# Swapping residues in a minibinder against an oomycete RanBD1 domain

The target is a RanBD1 domain-containing protein from Oomycota, possibly just one domain of it.

Target sequence: SDSPDDDCVFDAEKAKVFEFKKDEKRWADKGLHPLKVLVNKDSKKARILVRNEIGKIVLNSSLYKGMSIKAHETKGKKTGVIVSLQVDGAMTQYLLKVNAAKVDEFTKALEKAAASS

The site is mostly strand, with aromatic and aliphatic residues (F18, F20, W27, I82, L95) among many charged and polar ones (including K25, R26, D29, T74, K75, T79 and K97). The binder is a helical, 75-residue miniprotein.

Starting design: MSEEEEEMVRQFLRGEVEEHREAVESGEPIEEIIRKILRNLYEFADGDPEYFLELARKFRREIERELRRIEREAQ

Predicted starting complex, target first:
Amino acid sequence: SDSPDDDCVFDAEKAKVFEFKKDEKRWADKGLHPLKVLVNKDSKKARILVRNEIGKIVLNSSLYKGMSIKAHETKGKKTGVIVSLQVDGAMTQYLLKVNAAKVDEFTKALEKAAASS
Amino acid sequence: MSEEEEEMVRQFLRGEVEEHREAVESGEPIEEIIRKILRNLYEFADGDPEYFLELARKFRREIERELRRIEREAQ
């Protein structure tokens, strides 16, 4: 389950996670995993949390005011988002593909959570 | 297809070729690896058959060329 100190404001049972490798100009496949957007109940600080099936952290990164949240589109249809996140001290781009029906909800949750951070 | 969209697809396919580098170097048949990459391309195209076919027509030879280059370098 989620941390008891967090509210889960978005939940995707399966998200395909790609990490951009800038030096090779390629998307590295980090797998298909559950994804949550969490907001701390007290501080209102927000993060994206992705864990694999055994609970190991795939992505755990803070959201922040002014962060870039760009729609990823296939033939004009939104199928995910591209975000820049600080991971291990470096700003890294992630492509997070979710069910197309949830993309608008996902985007709005990210925007709201980032704005309150 | 815009240049930005084309580059995004190339970046994805570059990642797919890299994910299979060791399989190519170990002698897995190139045609089987191409099938796996095309399956993932179909999913990247969000299961849109017309878009998938457009991408496959445009990029299949390039994918094969890159995989055969890896195969040759492994010898």

Every structure here is predicted, and every binding outcome is inferred from those predictions, not measured. Each mutant carries one swap and is compared with the incumbent, the best design so far.

## Y to Q at position 51

Problem: What does glutamine do here, in the binder's third helix?

Solution: Predicted binding is reduced. Y51 lies against target T74 and K75, and glutamine probably cannot replace its broad ring. The mutant has no reliable placement, so its contacts are unknown.

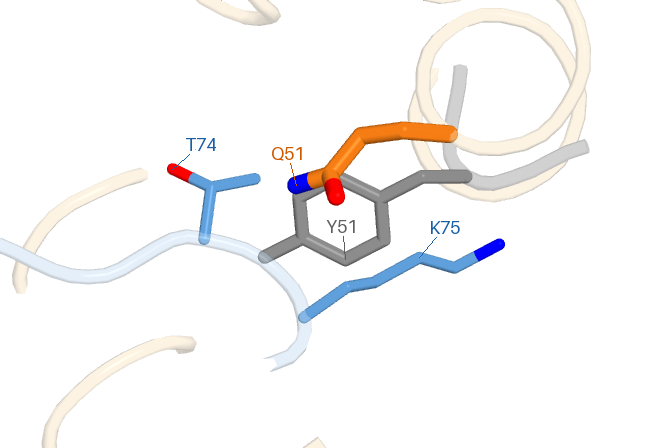
Y to Q at position 51 with target T74 and K75; close-ups show the old side chain gray, the new one orange and target residues blue. Each close-up shows one of several predicted models, with close polar atoms joined by dashes; the text counts only contacts that most of the models share.

## Y to S at position 51

Problem: How does the much smaller serine fare?

Solution: Computed binding goes down. The pose is uncertain, but serine is probably too short to cover target T74 and K75.

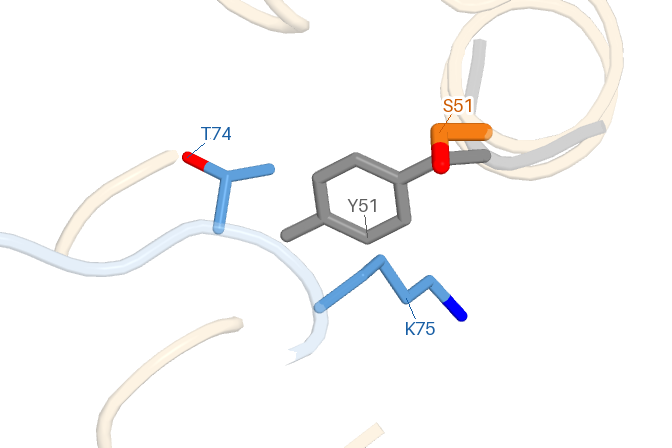
Y to S at position 51, with target T74 and K75.

## D to S at position 48

Problem: What if this binder loop residue loses its charge?

Solution: The modelled interaction gets much weaker, with no dependable pose. D48 only grazes target K75, too little to explain this. Its charge may complement that lysine, or it may shape the loop.

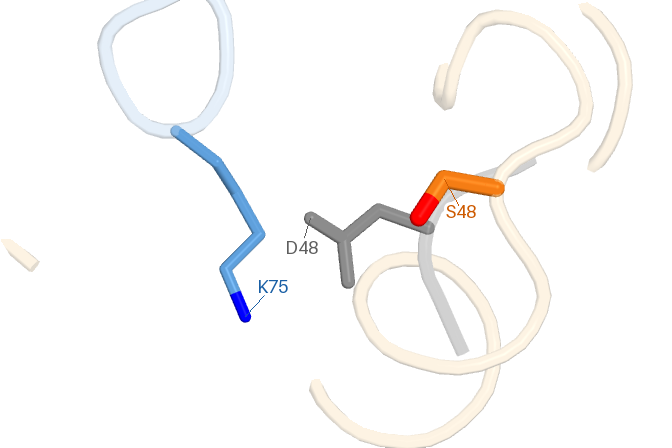
D to S at position 48, with target K75.

## Y to R at position 51

Problem: How does a long, positive side chain compare with tyrosine?

Solution: Predicted binding falls sharply, and the binder's placement is unclear. Besides removing the ring from target T74 and K75, arginine may repel the lysine.

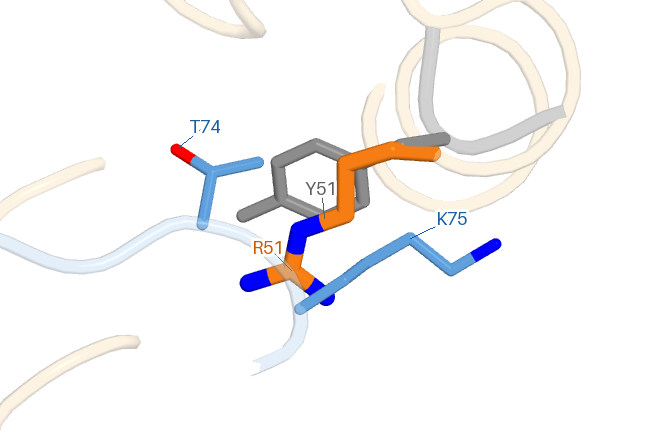
Y to R at position 51, with target T74 and K75.

## R to A at position 14

Problem: What follows from trimming this arginine in the binder's first helix?

Solution: The mutant is far less likely to bind, by the model, and lacks a convincing pose. R14 hydrogen-bonds to the backbone of target K25, which alanine's methyl group cannot do.

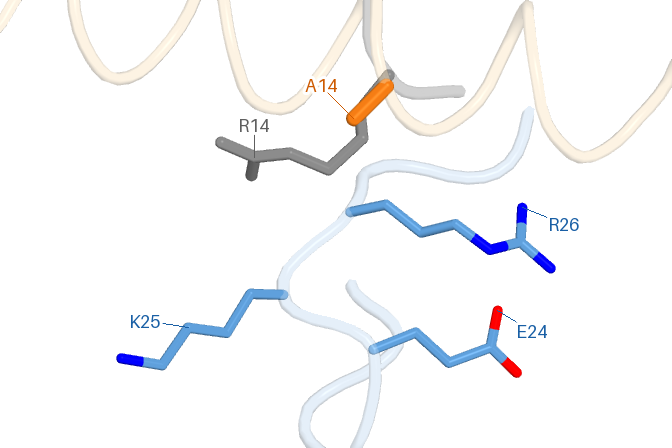
R to A at position 14, with target E24, K25 and R26.

## Y to E at position 51

Problem: What does a negative charge do here?

Solution: Computed binding goes down, leaving the pose unresolved. Glutamate could attract target K75, but that apparently does not replace the ring's packing against T74 and K75.

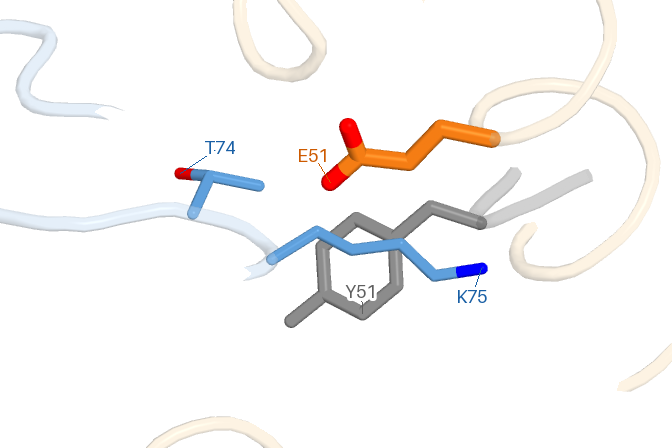
Y to E at position 51, with target T74 and K75.

## Q to D at position 11

Problem: How does aspartate fare in the binder's first helix?

Solution: Predicted binding is greatly reduced, with no trustworthy placement. Q11 rests against target F20 and K25 and hydrogen-bonds to W27, including backbone to backbone. Aspartate may force a charge into this snug, aromatic setting, and it favors helices poorly.

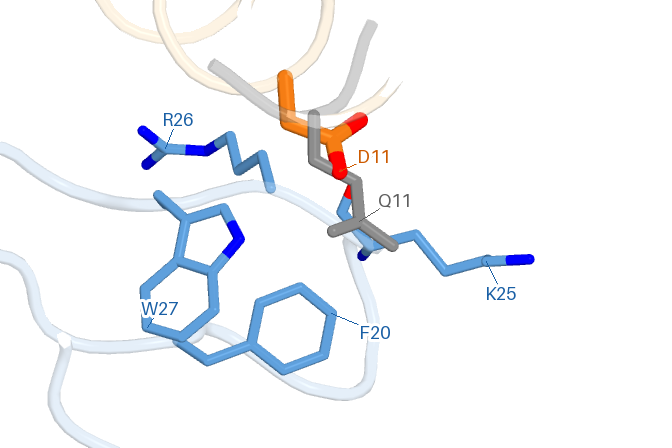
Q to D at position 11, with target F20, K25, R26 and W27.

## E to N at position 19

Problem: What happens when this first-helix acid becomes a shorter amide?

Solution: The modelled interaction gets weaker, and the pose is unsettled. E19 only brushes target D29, so contacts offer no explanation. Asparagine may destabilize the helix.

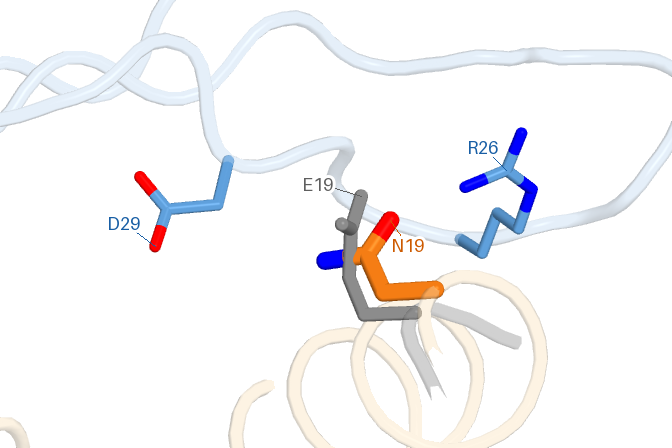
E to N at position 19, with target R26 and D29.

## E to R at position 54

Problem: What does reversing this charge in the third helix do?

Solution: Predicted binding is reduced. E54 forms a salt bridge with target K75. The mutant cannot be placed reliably, but arginine presumably turns that attraction into repulsion.

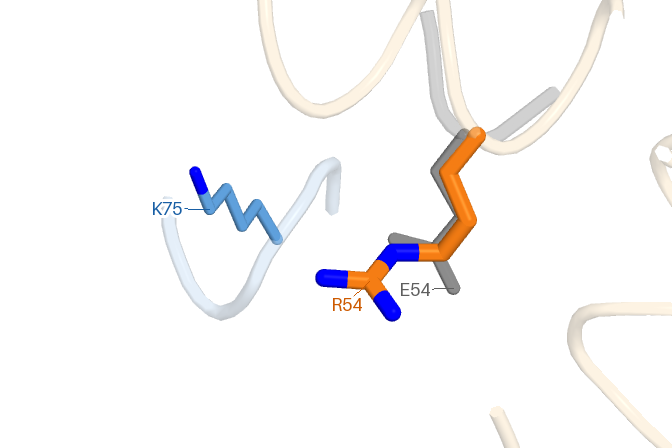
E to R at position 54, with target K75.

## R to Y at position 14

Problem: How does an aromatic ring compare with arginine?

Solution: Computed binding drops steeply, without a clear pose. Tyrosine can donate a hydrogen bond, but probably lacks the flexible reach that takes R14 to target K25's backbone.

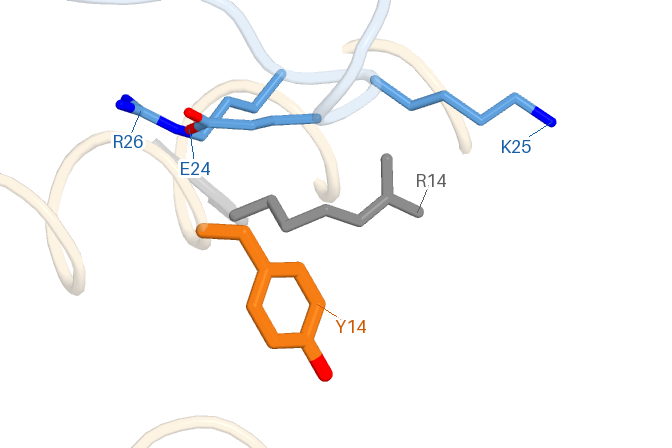
R to Y at position 14, with target E24, K25 and R26.

## E to Q at position 16

Problem: What if this first-helix residue keeps its size but loses its charge?

Solution: The modelled interaction gets much stronger. E16 sits near target D29, negative beside negative, whereas neutral Q16 merely grazes it, so relieved repulsion is the likely cause. Binder F44 also gains packing against target K97. This mutant becomes the incumbent, and Q16 is carried forward.

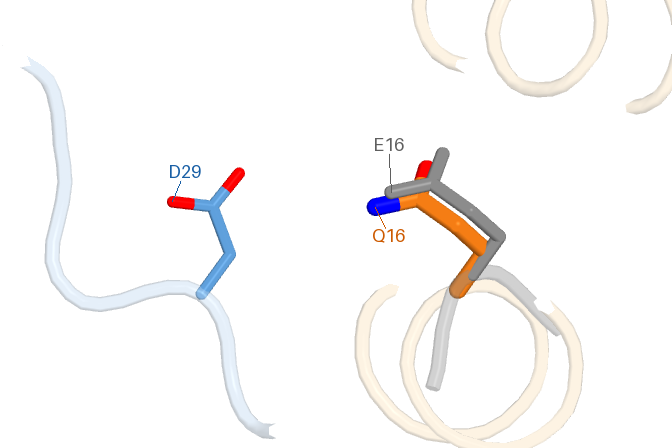
E to Q at position 16, with target D29.

## E to K at position 19

Problem: How does the new incumbent respond to lysine here?

Solution: Predicted binding is greatly reduced, and the placement becomes doubtful. Binder E19's faint contact with target D29 does not explain this. Since asparagine also fares worse, the negative charge may suit this lysine-rich site overall.

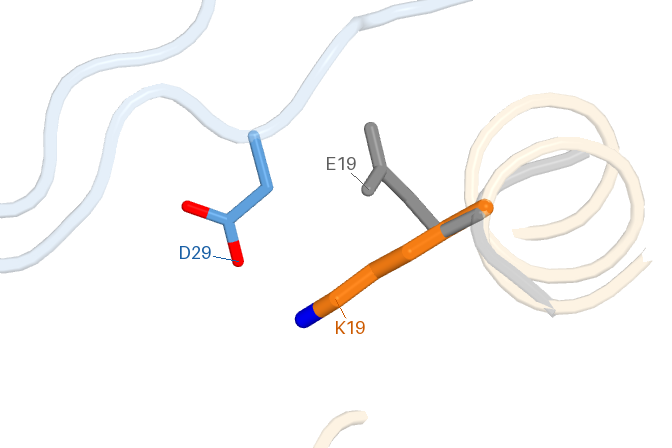
E to K at position 19, laid onto the earlier design's pose, with target D29.

## G to V at position 15

Problem: What does a branched side chain do at this first-helix glycine?

Solution: Computed binding goes far down, with no credible pose. G15 lightly contacts target R26 and W27. The helix probably passes too close to that strand to fit valine.

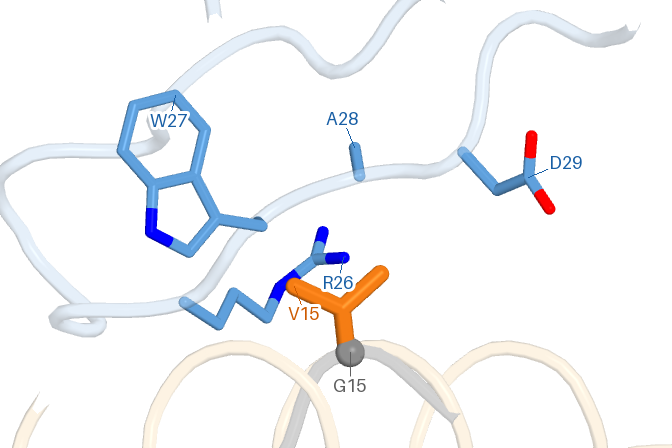
G to V at position 15, laid onto the earlier design's pose, with target R26, W27, A28 and D29.

## Q to S at position 16

Problem: How does a shorter neutral residue compare?

Solution: This mutant is less likely to bind, by the model. Q16 grazes target D29, while S16 makes no consistent target contact. Binder E19 now approaches the like-charged D29, and binder R14 loses its packing against target R26. The helix may shift, suggesting that neutrality alone is not enough.

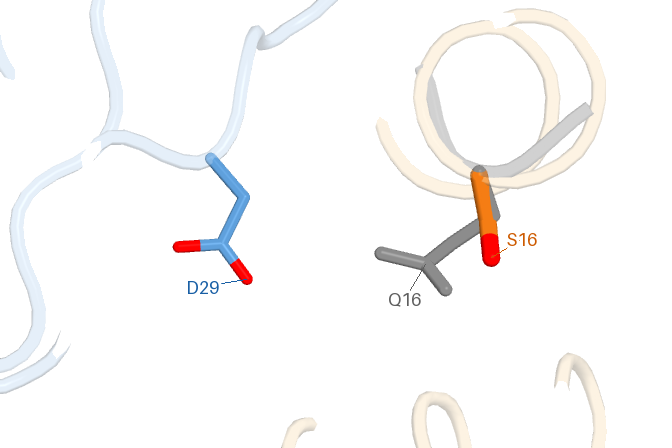
Q to S at position 16, with target D29.

## G to Q at position 15

Problem: What about a flexible, polar side chain here?

Solution: The modelled interaction gets much weaker, and the pose is again uncertain. Like valine, glutamine probably crowds the strand carrying target R26 and W27, which glycine just touches.

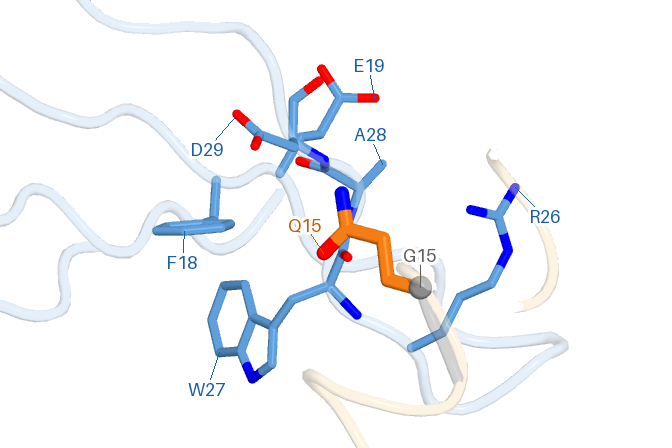
G to Q at position 15, laid onto the earlier design's pose, with target F18, E19, R26, W27, A28 and D29.

## Q to A at position 11

Problem: What happens when this glutamine shrinks to alanine?

Solution: Predicted binding is improved. Q11's packing against target F20 and K25 and its side-chain hydrogen bond to W27 disappear. A11 keeps the packing and backbone hydrogen bond with W27, and now rests against R26. Elsewhere, binder F44 gains contact with target L95, binder E54 regains its salt bridge with target K75, and binder M8 leaves target H72. Small like aspartate, but uncharged and helix-favoring, alanine may seat the helix better. This mutant becomes the incumbent.

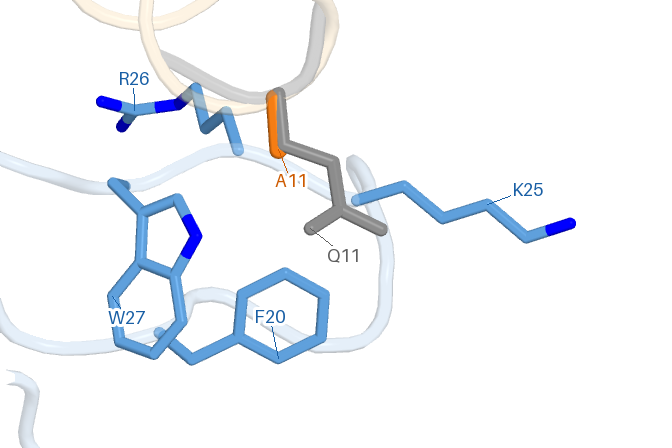
Q to A at position 11, with target F20, K25, R26 and W27.

## The resulting design

The best design combines E to Q at position 16 with Q to A at position 11. Its interface is confidently modelled, and its predicted binding is far better than the starting design's.

Final sequence: MSEEEEEMVRAFLRGQVEEHREAVESGEPIEEIIRKILRNLYEFADGDPEYFLELARKFRREIERELRRIEREAQ

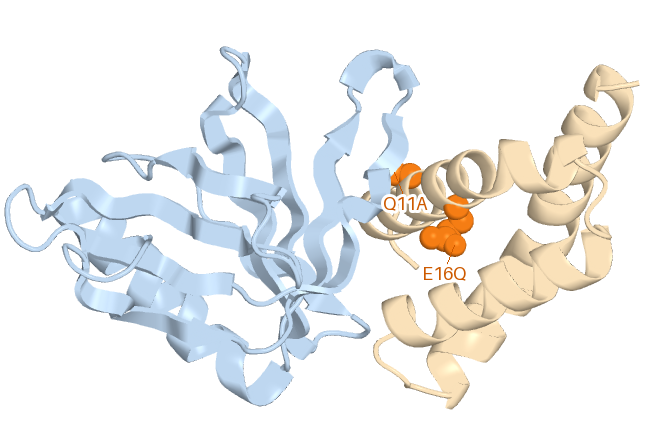
The final complex, target pale blue and binder pale orange, with side chains that differ from the start as orange spheres.

## What this target wants

The predictions favor a first helix lying close along target K25 to W27, with small, uncharged alanine at binder position 11, glycine at 15, and arginine at 14 to reach K25's backbone. Near target D29, they prefer glutamine at 16 to glutamate or serine. Beside target K75, they favor tyrosine at 51 and glutamate at 54. Binder D48 and E19 are worth keeping, for less clear reasons.

Other contacts in the final model go untested by swaps. Hydrophobic binder M8, F12 and F44 cover a target patch of F18, W27, I82 and L95. Binder D46 hydrogen-bonds to target T74 and T79, while binder E4, E43 and D46 pair with target K70, K16 and K97, respectively.

The predictions argue against acids at binder positions 11 and 16, added bulk at 15, positive charge at 19, 51 and 54, and giving up R14 or the ring of Y51.